# Mutating a nanobody against an SCP2 domain-containing protein

The target is an SCP2 domain-containing protein from Thermoprotei: MSTFIFPSPEWAKKFCEALNNSKEYGEAGRVWVWPILFITTDLPENLRNLYPSDKPGFILDLYNGECRESRFFEDSSKADAPFVIIARFRDWVDVIQGRESPLSAFLKRKLVLVKGDMSAILRYVNAAIEMVKTAQSVGGV

The starting nanobody, numbered sequentially rather than by an antibody scheme: QVQLVESGGGLVQAEGSLRLSCLVSGDTFSTNALGWYRQAPGKQREFVARILANGTTFYADSVRGRFTISKDNSKKTLYLQMGSLQPEDTAVYYCRLLAGRQYWGQGTQVTVSS

Predicted complex (target, then binder):
């Protein structure tokens, strides 16, 4: 199994491609038509040397069960999307590795929606579960 | 560099059939999702059909049961078999590849006469 370091351009691209090859996400994600920016903070030392901003991020252009594009930003201040979710590196890893559900992480404010409508996120919950399963298959955490 | 080339468009009578082909260059064909879109004059480009790397297919409701998307990995060719064609199917048909971003062909004209 190839390893792609989360977060990175390569990881984001593989995640986007994996979403496009998931029947379950293709079905569950039909309710969603907005790009999401995912921001990671509080990186461990080895990643902080790669991303001195300590806030790298990537946008997935999610639309109707597809990921149409992934875009990576070493500094997320250069990025914007209609939905923006921020979390510490450790909290992203806990979600991706299945130690914390996406819904529980939002309720505990481990994942924070800083732009966009939470009611839309709640309608997306089944798709978010399939996204997490897909992220686990990418590795790199 | 990824290139997509559509062929097989043309003029066909209502209730007729047509098969579109899309040849995709490069090594990204077998591992990525592919699809067909169409755009009628004065309309927005709309989804027609898509096929995932694992062969799973999705169709727009307007074409379900009449169109079949398929692919041949050895020929790096995506197909759209169109049956029971109606005048409202008249459009430019575009091939699309999802490989970290969208890649589009130039389109092929399909005209269905009544």
């Amino acid at each position: 199994m190839s390893t792609f370091i989360f977060p990175s351009p390569e990881w984001a691209k593989k995640f986007c491609e994996a979403l496009n090859n998931s029947k379950e996400y293709g079905e569950a994600g039909r309710v969603w038509v907005w790009p999401i920016l995912f921001i990671t903070t509080d990186l461990p030392e080895n990643l902080r040397n790669l991303y001195p901003s300590d806030k790298p991020g990537f946008i997935l252009d999610l639309y109707n069960g597809e990921c149409r594009e992934s875009r990576f930003f070493e500094d997320s201040s250069k990025a914007d999307a209609p939905f923006v979710i921020i979390a510490r590196f450790r909290d992203w890893v806990d979600v991706i590795q299945g130690r914390e559900s996406p819904l529980s992480a939002f309720l505990k404010r481990k994942l924070v929606l800083v732009k966009g409508d939470m009611s839309a996120i709640l309608r997306y919950v089944n798709a978010a579960i399939e996204m997490v399963k897909t992220a686990q298959s990418v590795g790199g955490v | 560099q990824v290139q997509l080339v559509e062929s097989g468009g043309g003029l066909v009578q209502a209730e007729g059939s047509l098969r579109l082909s899309c040849l995709v260059s490069g090594d990204t064909f077998s591992t990525n999702a592919l699809g067909w879109y169409r755009q009628a004059p004065g309309k927005q480009r709309e989804f027609v059909a898509r096929i995932l790397a694992n062969g799973t297919t999705f169709y727009a409701d307007s074409v379900r049961g009449r169109f079949t998307i398929s692919k041949d990995n050895s020929k790096k060719t995506l197909y759209l078999q169109m049956g029971s064609l109606q005048p409202e199917d008249t459009a430019v048909y575009y091939c699309r590849l999802l490989a970290g971003r969208q890649y589009w062909g130039q389109g092929t004209q399909v005209t269905v006469s009544s």

All structures and binding effects here are computed predictions, not experimental findings.

## 1. N54Q

Asn54, in the binder's CDR2, only grazes target Asn21. True or false: N54Q is predicted to favor binding.

False; predicted binding is about the same. The longer glutamine hydrogen-bonds to the backbone of Asn21, but that brings no clear gain, and Asn54 stays.

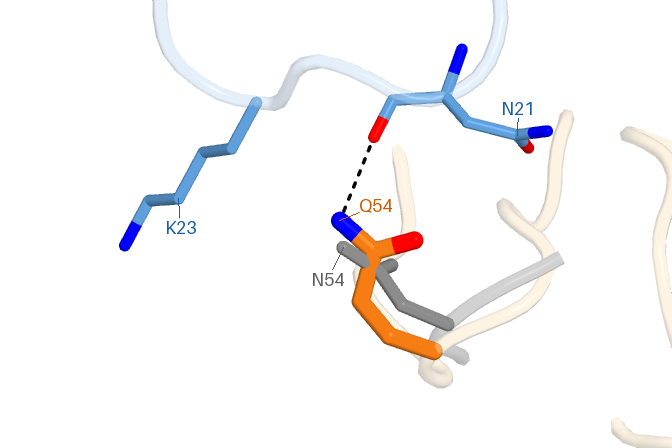
N54Q near target Asn21 and Lys23, with the old side chain in gray, the new one in orange and target residues in blue. Throughout, dashed lines are the polar contacts of just the one model drawn; the description keeps to bonds found in a majority of the models.

## 2. Q102Y

Gln102, in CDR3, rests against Arg68 on a target strand. Is Q102Y a neutral change in the model?

No, it is strongly detrimental. The variant has no reliable docked structure, so contacts cannot tell us why. A rigid ring may fit here less easily than flexible glutamine, which stays.

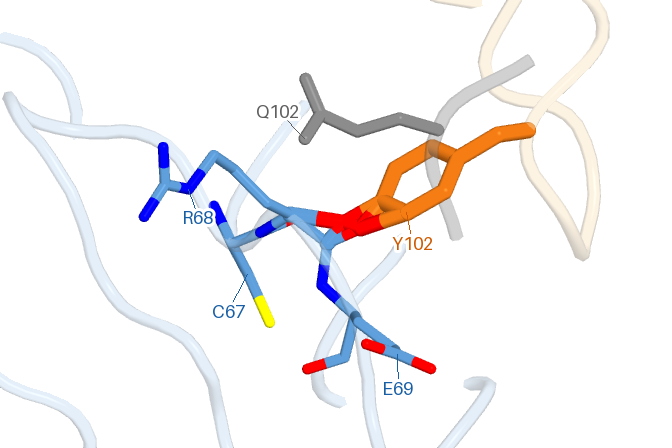
Q102Y beside target Cys67, Arg68 and Glu69.

## 3. R50K

Arg50, in CDR2, packs against target Glu66, forms a salt bridge with it and hydrogen-bonds to the backbone of target Asn64. Is the R50K variant expected to at least match the parent sequence?

Yes, and it surpasses it. Lysine keeps the packing and salt bridge but gives up the Asn64 bond. Binder Ala33 and Leu52 gain contacts with target Asn20 and Lys23, while binder Tyr37 and Phe58 lose theirs with Glu66 and Glu27. The slimmer cation may let the surfaces settle together better. R50K joins the parent sequence.

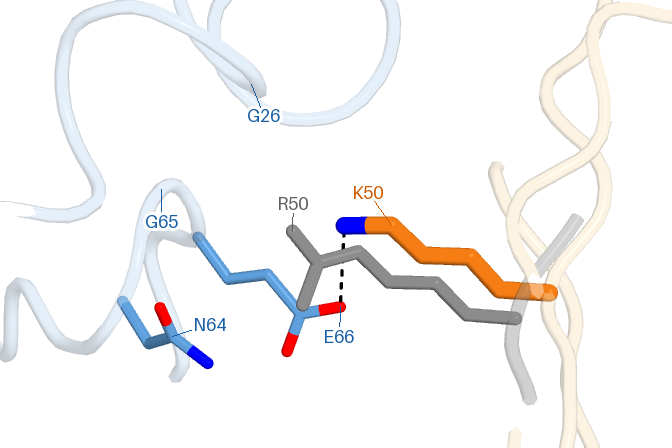
R50K with target Gly26, Asn64, Gly65 and Glu66.

## 4. G100D

Gly100, in CDR3, makes a backbone-to-backbone hydrogen bond with target Ser70. Does G100D make for a better or a worse predicted binder?

A better one. Aspartate keeps that bond, adds another to Ser70, packs against target Lys13 and Cys16, and forms a salt bridge with Lys13. Elsewhere, binder Tyr37 and Phe58 regain their lost contacts and the Leu98 backbone bonds to target Asn20, though Ala33 no longer packs there. Linking the target's helix and strand probably outweighs repulsion from its nearby Glu17. G100D is carried forward.

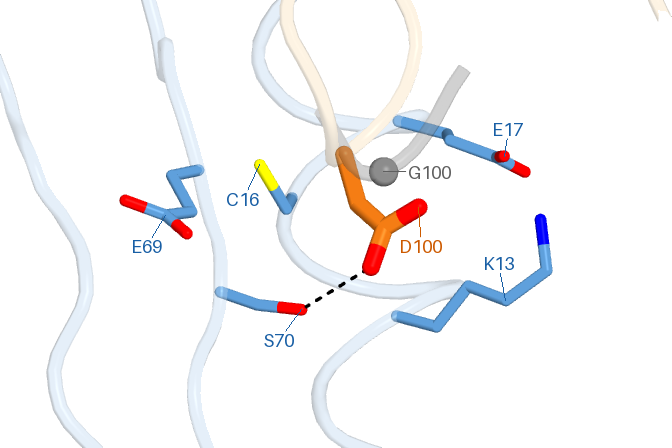
G100D among target Lys13, Cys16, Glu17, Glu69 and Ser70.

## 5. L98I

Leu98, in CDR3, packs against target Asn20 and Glu66, and its backbone hydrogen-bonds to Asn20. Is predicted binding worse after L98I?

Yes, far worse. Isoleucine retains only the packing on Asn20. It is the same size as leucine but branches closer to the backbone, which may both disturb the loop and keep it from reaching Glu66. Leu98 stays.

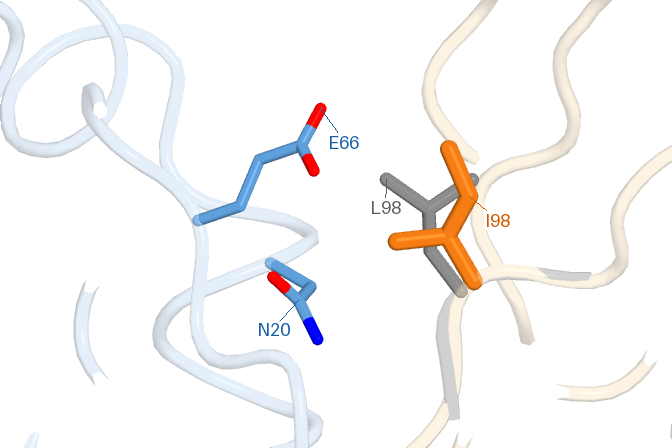
L98I with target Asn20 and Glu66.

## 6. R96I

Arg96, in CDR3, forms a salt bridge with target Glu66. True or false: the model favors R96I over the parent sequence.

False; it strongly disfavors it, and finds no convincing way to dock the variant. Isoleucine is short and uncharged, so the likely cost is depriving Glu66 of a positive partner. Arg96 is retained.

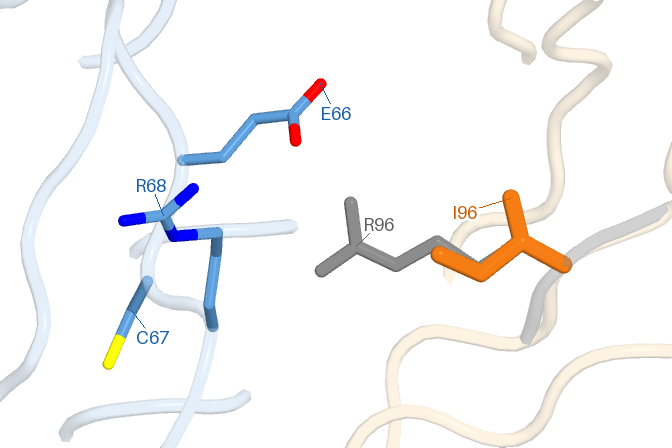
R96I, overlaid on the parent complex, with target Glu66, Cys67 and Arg68.

## 7. F58N

Phe58, in CDR2, lies against target Lys23, Gly26 and Glu27. Is F58N neutral for predicted binding?

Yes, roughly neutral. Asparagine makes no lasting contact with the target, and the salt bridge from binder Lys50 to Glu66 also disappears. The contacts don't explain why this costs so little, but the ring seems dispensable. The parent sequence is unchanged.

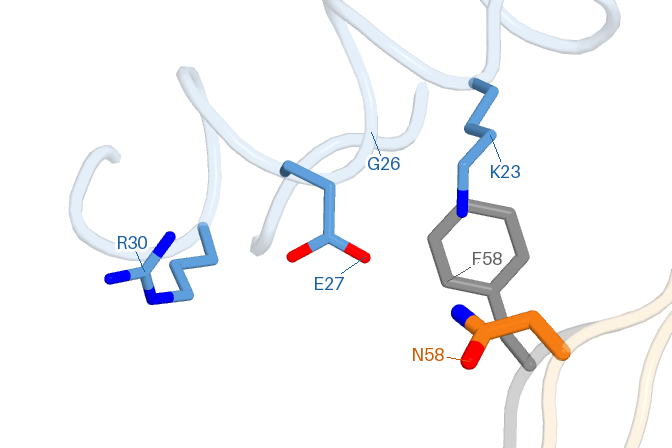
F58N near target Lys23, Gly26, Glu27 and Arg30.

## 8. A33I

Ala33, in CDR1, hydrogen-bonds through its backbone to target Asn21. Is the A33I variant predicted to be at least as good as the parent sequence?

No, it falls far short. Isoleucine packs on target Asn20, but the bonds to Asn21 from this position and binder Thr31 are gone. Binder Tyr37 loses Glu66, Leu52 loses Lys23, and binder Arg64 ends up near the like-charged target Arg30. Extra bulk probably shifts the whole nanobody. Ala33 stays.

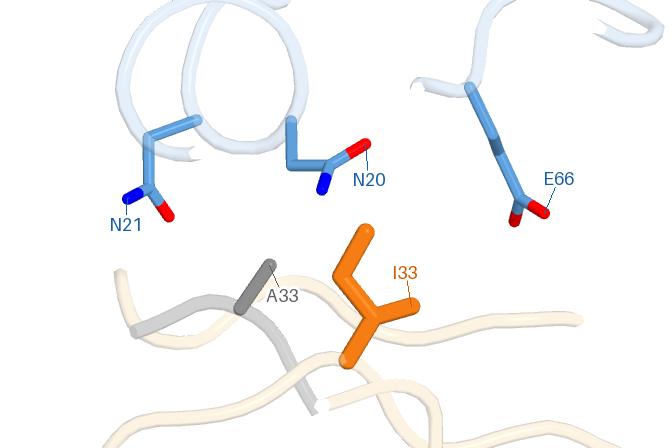
A33I with target Asn20, Asn21 and Glu66.

## 9. K50Y

Binder Lys50 forms a salt bridge with target Glu66. Should we expect a better or a worse binder from K50Y?

A much worse one, with no dependable modelled complex. Arginine and lysine can both pair with Glu66, whereas tyrosine likely suffers from lacking their charge and flexibility. Lys50 remains.

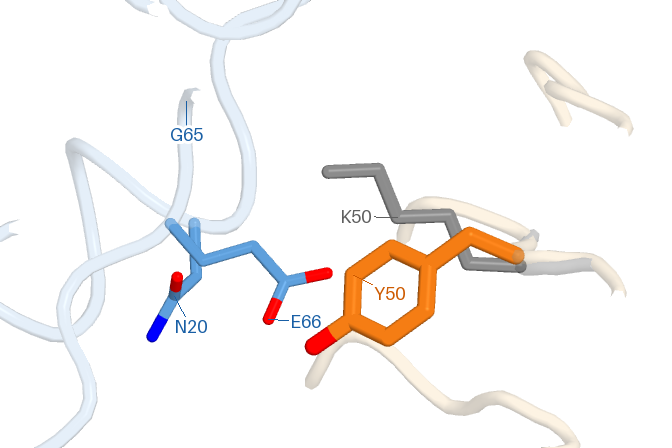
K50Y, overlaid on the parent complex, with target Asn20, Gly65 and Glu66.

## 10. A33N

Binder Ala33 still has its backbone bond to target Asn21. Does A33N leave predicted binding worse than that of the parent sequence?

Yes, much worse, and the model cannot place the variant with confidence. Both a polar and a hydrophobic replacement fare badly, which suggests that the problem is size. Alanine is kept.

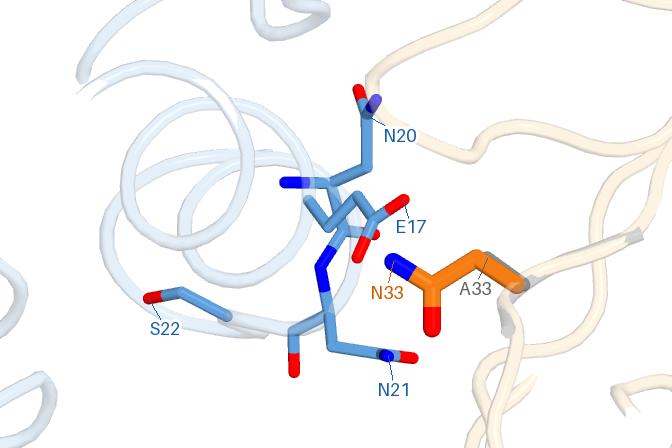
A33N, overlaid on the parent complex, with target Glu17, Asn20, Asn21 and Ser22.

## 11. F58I

Binder Phe58 contacts target Lys23, Gly26 and Glu27. True or false: F58I would favor binding in the model.

True. Yet isoleucine only brushes Lys23, and binder Thr56 stops packing on that residue, so the contacts don't explain the gain. Shedding the ring is not enough by itself, since asparagine was neutral. Perhaps a compact hydrophobic residue better supports the nanobody's own strand. F58I enters the parent sequence.

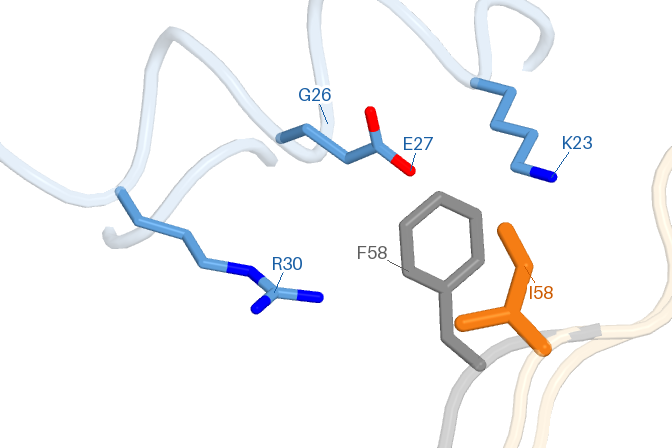
F58I near target Lys23, Gly26, Glu27 and Arg30.

## 12. L52Y

Leu52, in CDR2, packs against target Asn21 and Lys23. Is L52Y expected to be neutral?

No, it is very detrimental. Tyrosine keeps both contacts and adds target Ser22, while binder Thr56 returns to Lys23. But the backbones of binder Thr31 and Ala53 lose their bonds to Asn21, Leu98 loses its bond to Asn20, and binder Arg101 approaches the like-charged target Lys13. The ring probably wedges the loops away from the helix. Leu52 stays.

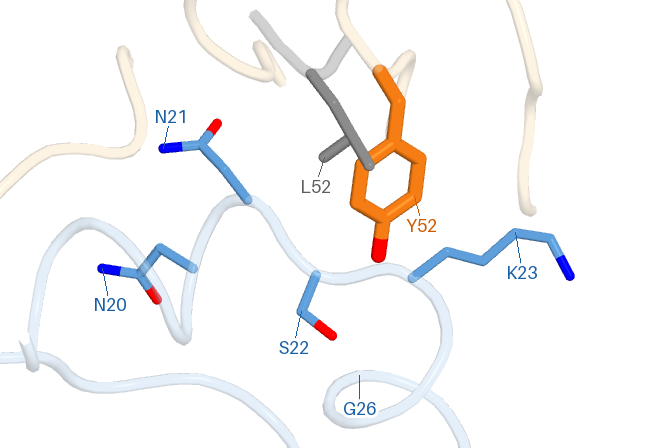
L52Y with target Asn20, Asn21, Ser22, Lys23 and Gly26.

## 13. A99M

Ala99, in CDR3, makes a backbone hydrogen bond to target Asn20. Does the A99M variant at least equal the parent sequence in predicted binding?

No, it falls short. Methionine keeps the bond and packs on target Glu17, but neighboring Leu98 loses its Asn20 bond and Glu66 packing, and binder Lys50 loses its salt bridge. Making room for the long side chain may displace CDR3. Ala99 is retained.

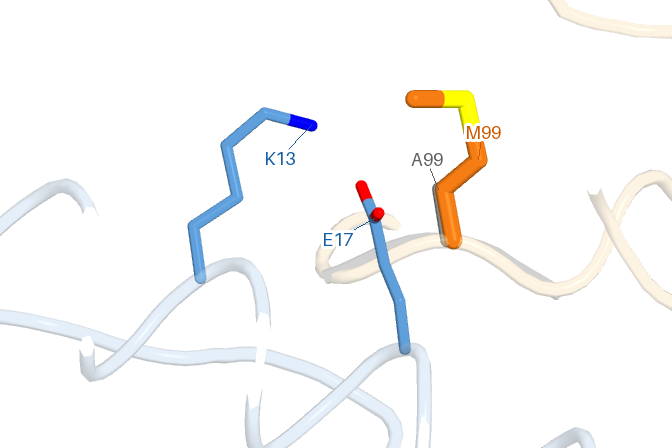
A99M beside target Lys13 and Glu17.

## 14. L98I with Ile58 in place

In the current parent sequence, Leu98 still bonds to target Asn20 and packs against Asn20 and Glu66. Does L98I give a better or a worse modelled binder here?

A worse one, though the drop is smaller than before. Again only the Asn20 packing survives, supporting the idea that leucine's shape matters. Leu98 stays.

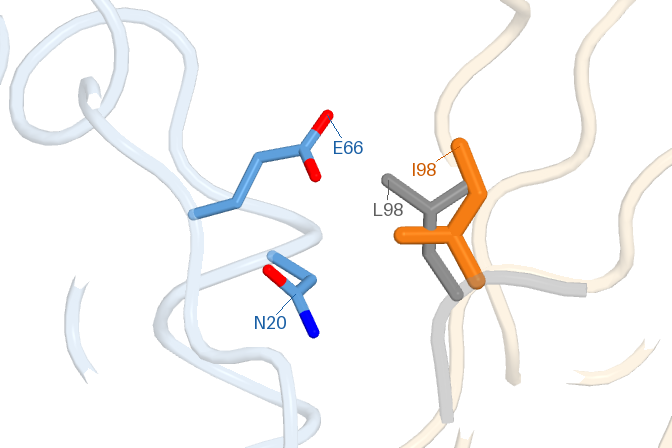
L98I in the Ile58 background, with target Asn20 and Glu66.

## 15. Q102Y with Lys50, Ile58 and Asp100 in place

Binder Gln102 now both packs against target Arg68 and shares a backbone hydrogen bond with it. Is binding predicted to be worse after Q102Y?

Yes, though less severely than in the starting design. Tyrosine hydrogen-bonds to target Asp61 and packs on Arg68 and Glu69, but the backbone bond is lost. Accommodating the ring may pull CDR3 from the target strand. Gln102 stays.

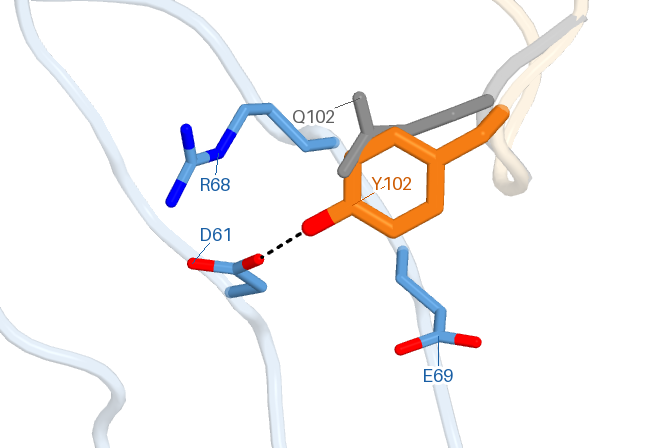
Q102Y with target Asp61, Arg68 and Glu69.

## What this target wants

The best design combines R50K, G100D and F58I. It has a confidently modelled interface and is predicted to bind far better than the starting nanobody.

Its sequence is: QVQLVESGGGLVQAEGSLRLSCLVSGDTFSTNALGWYRQAPGKQREFVAKILANGTTIYADSVRGRFTISKDNSKKTLYLQMGSLQPEDTAVYYCRLLADRQYWGQGTQVTVSS

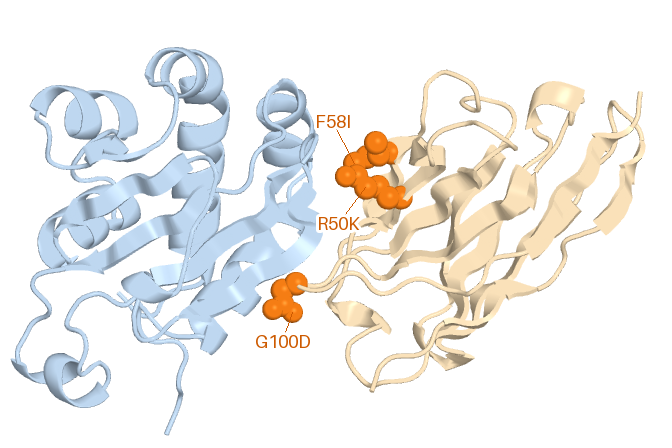
The final complex, with the target in pale blue, the binder in pale orange and the mutated side chains as orange spheres.

The predictions favor surrounding target Glu66 with positive charge from binder Lys50 and Arg96, plus a hydrogen bond from framework Tyr37. They also favor aspartate at binder position 100, joining target Lys13 and Ser70, and glutamine at 102, lying along Arg68.

Target Asn20 and Asn21 are held largely by the binder's backbone, at positions 31, 53, 98 and 99. That close fit appears to need small alanines at 33 and 99 and leucines at 52 and 98. At the margins, isoleucine is preferred at 58, while asparagine and glutamine are comparable at 54.

The models argue against uncharged replacements at 50 or 96, added bulk at 33, 52, 99 or 102, and isoleucine at 98. Here, extra side-chain contacts do not appear to repay the loss of backbone hydrogen bonds.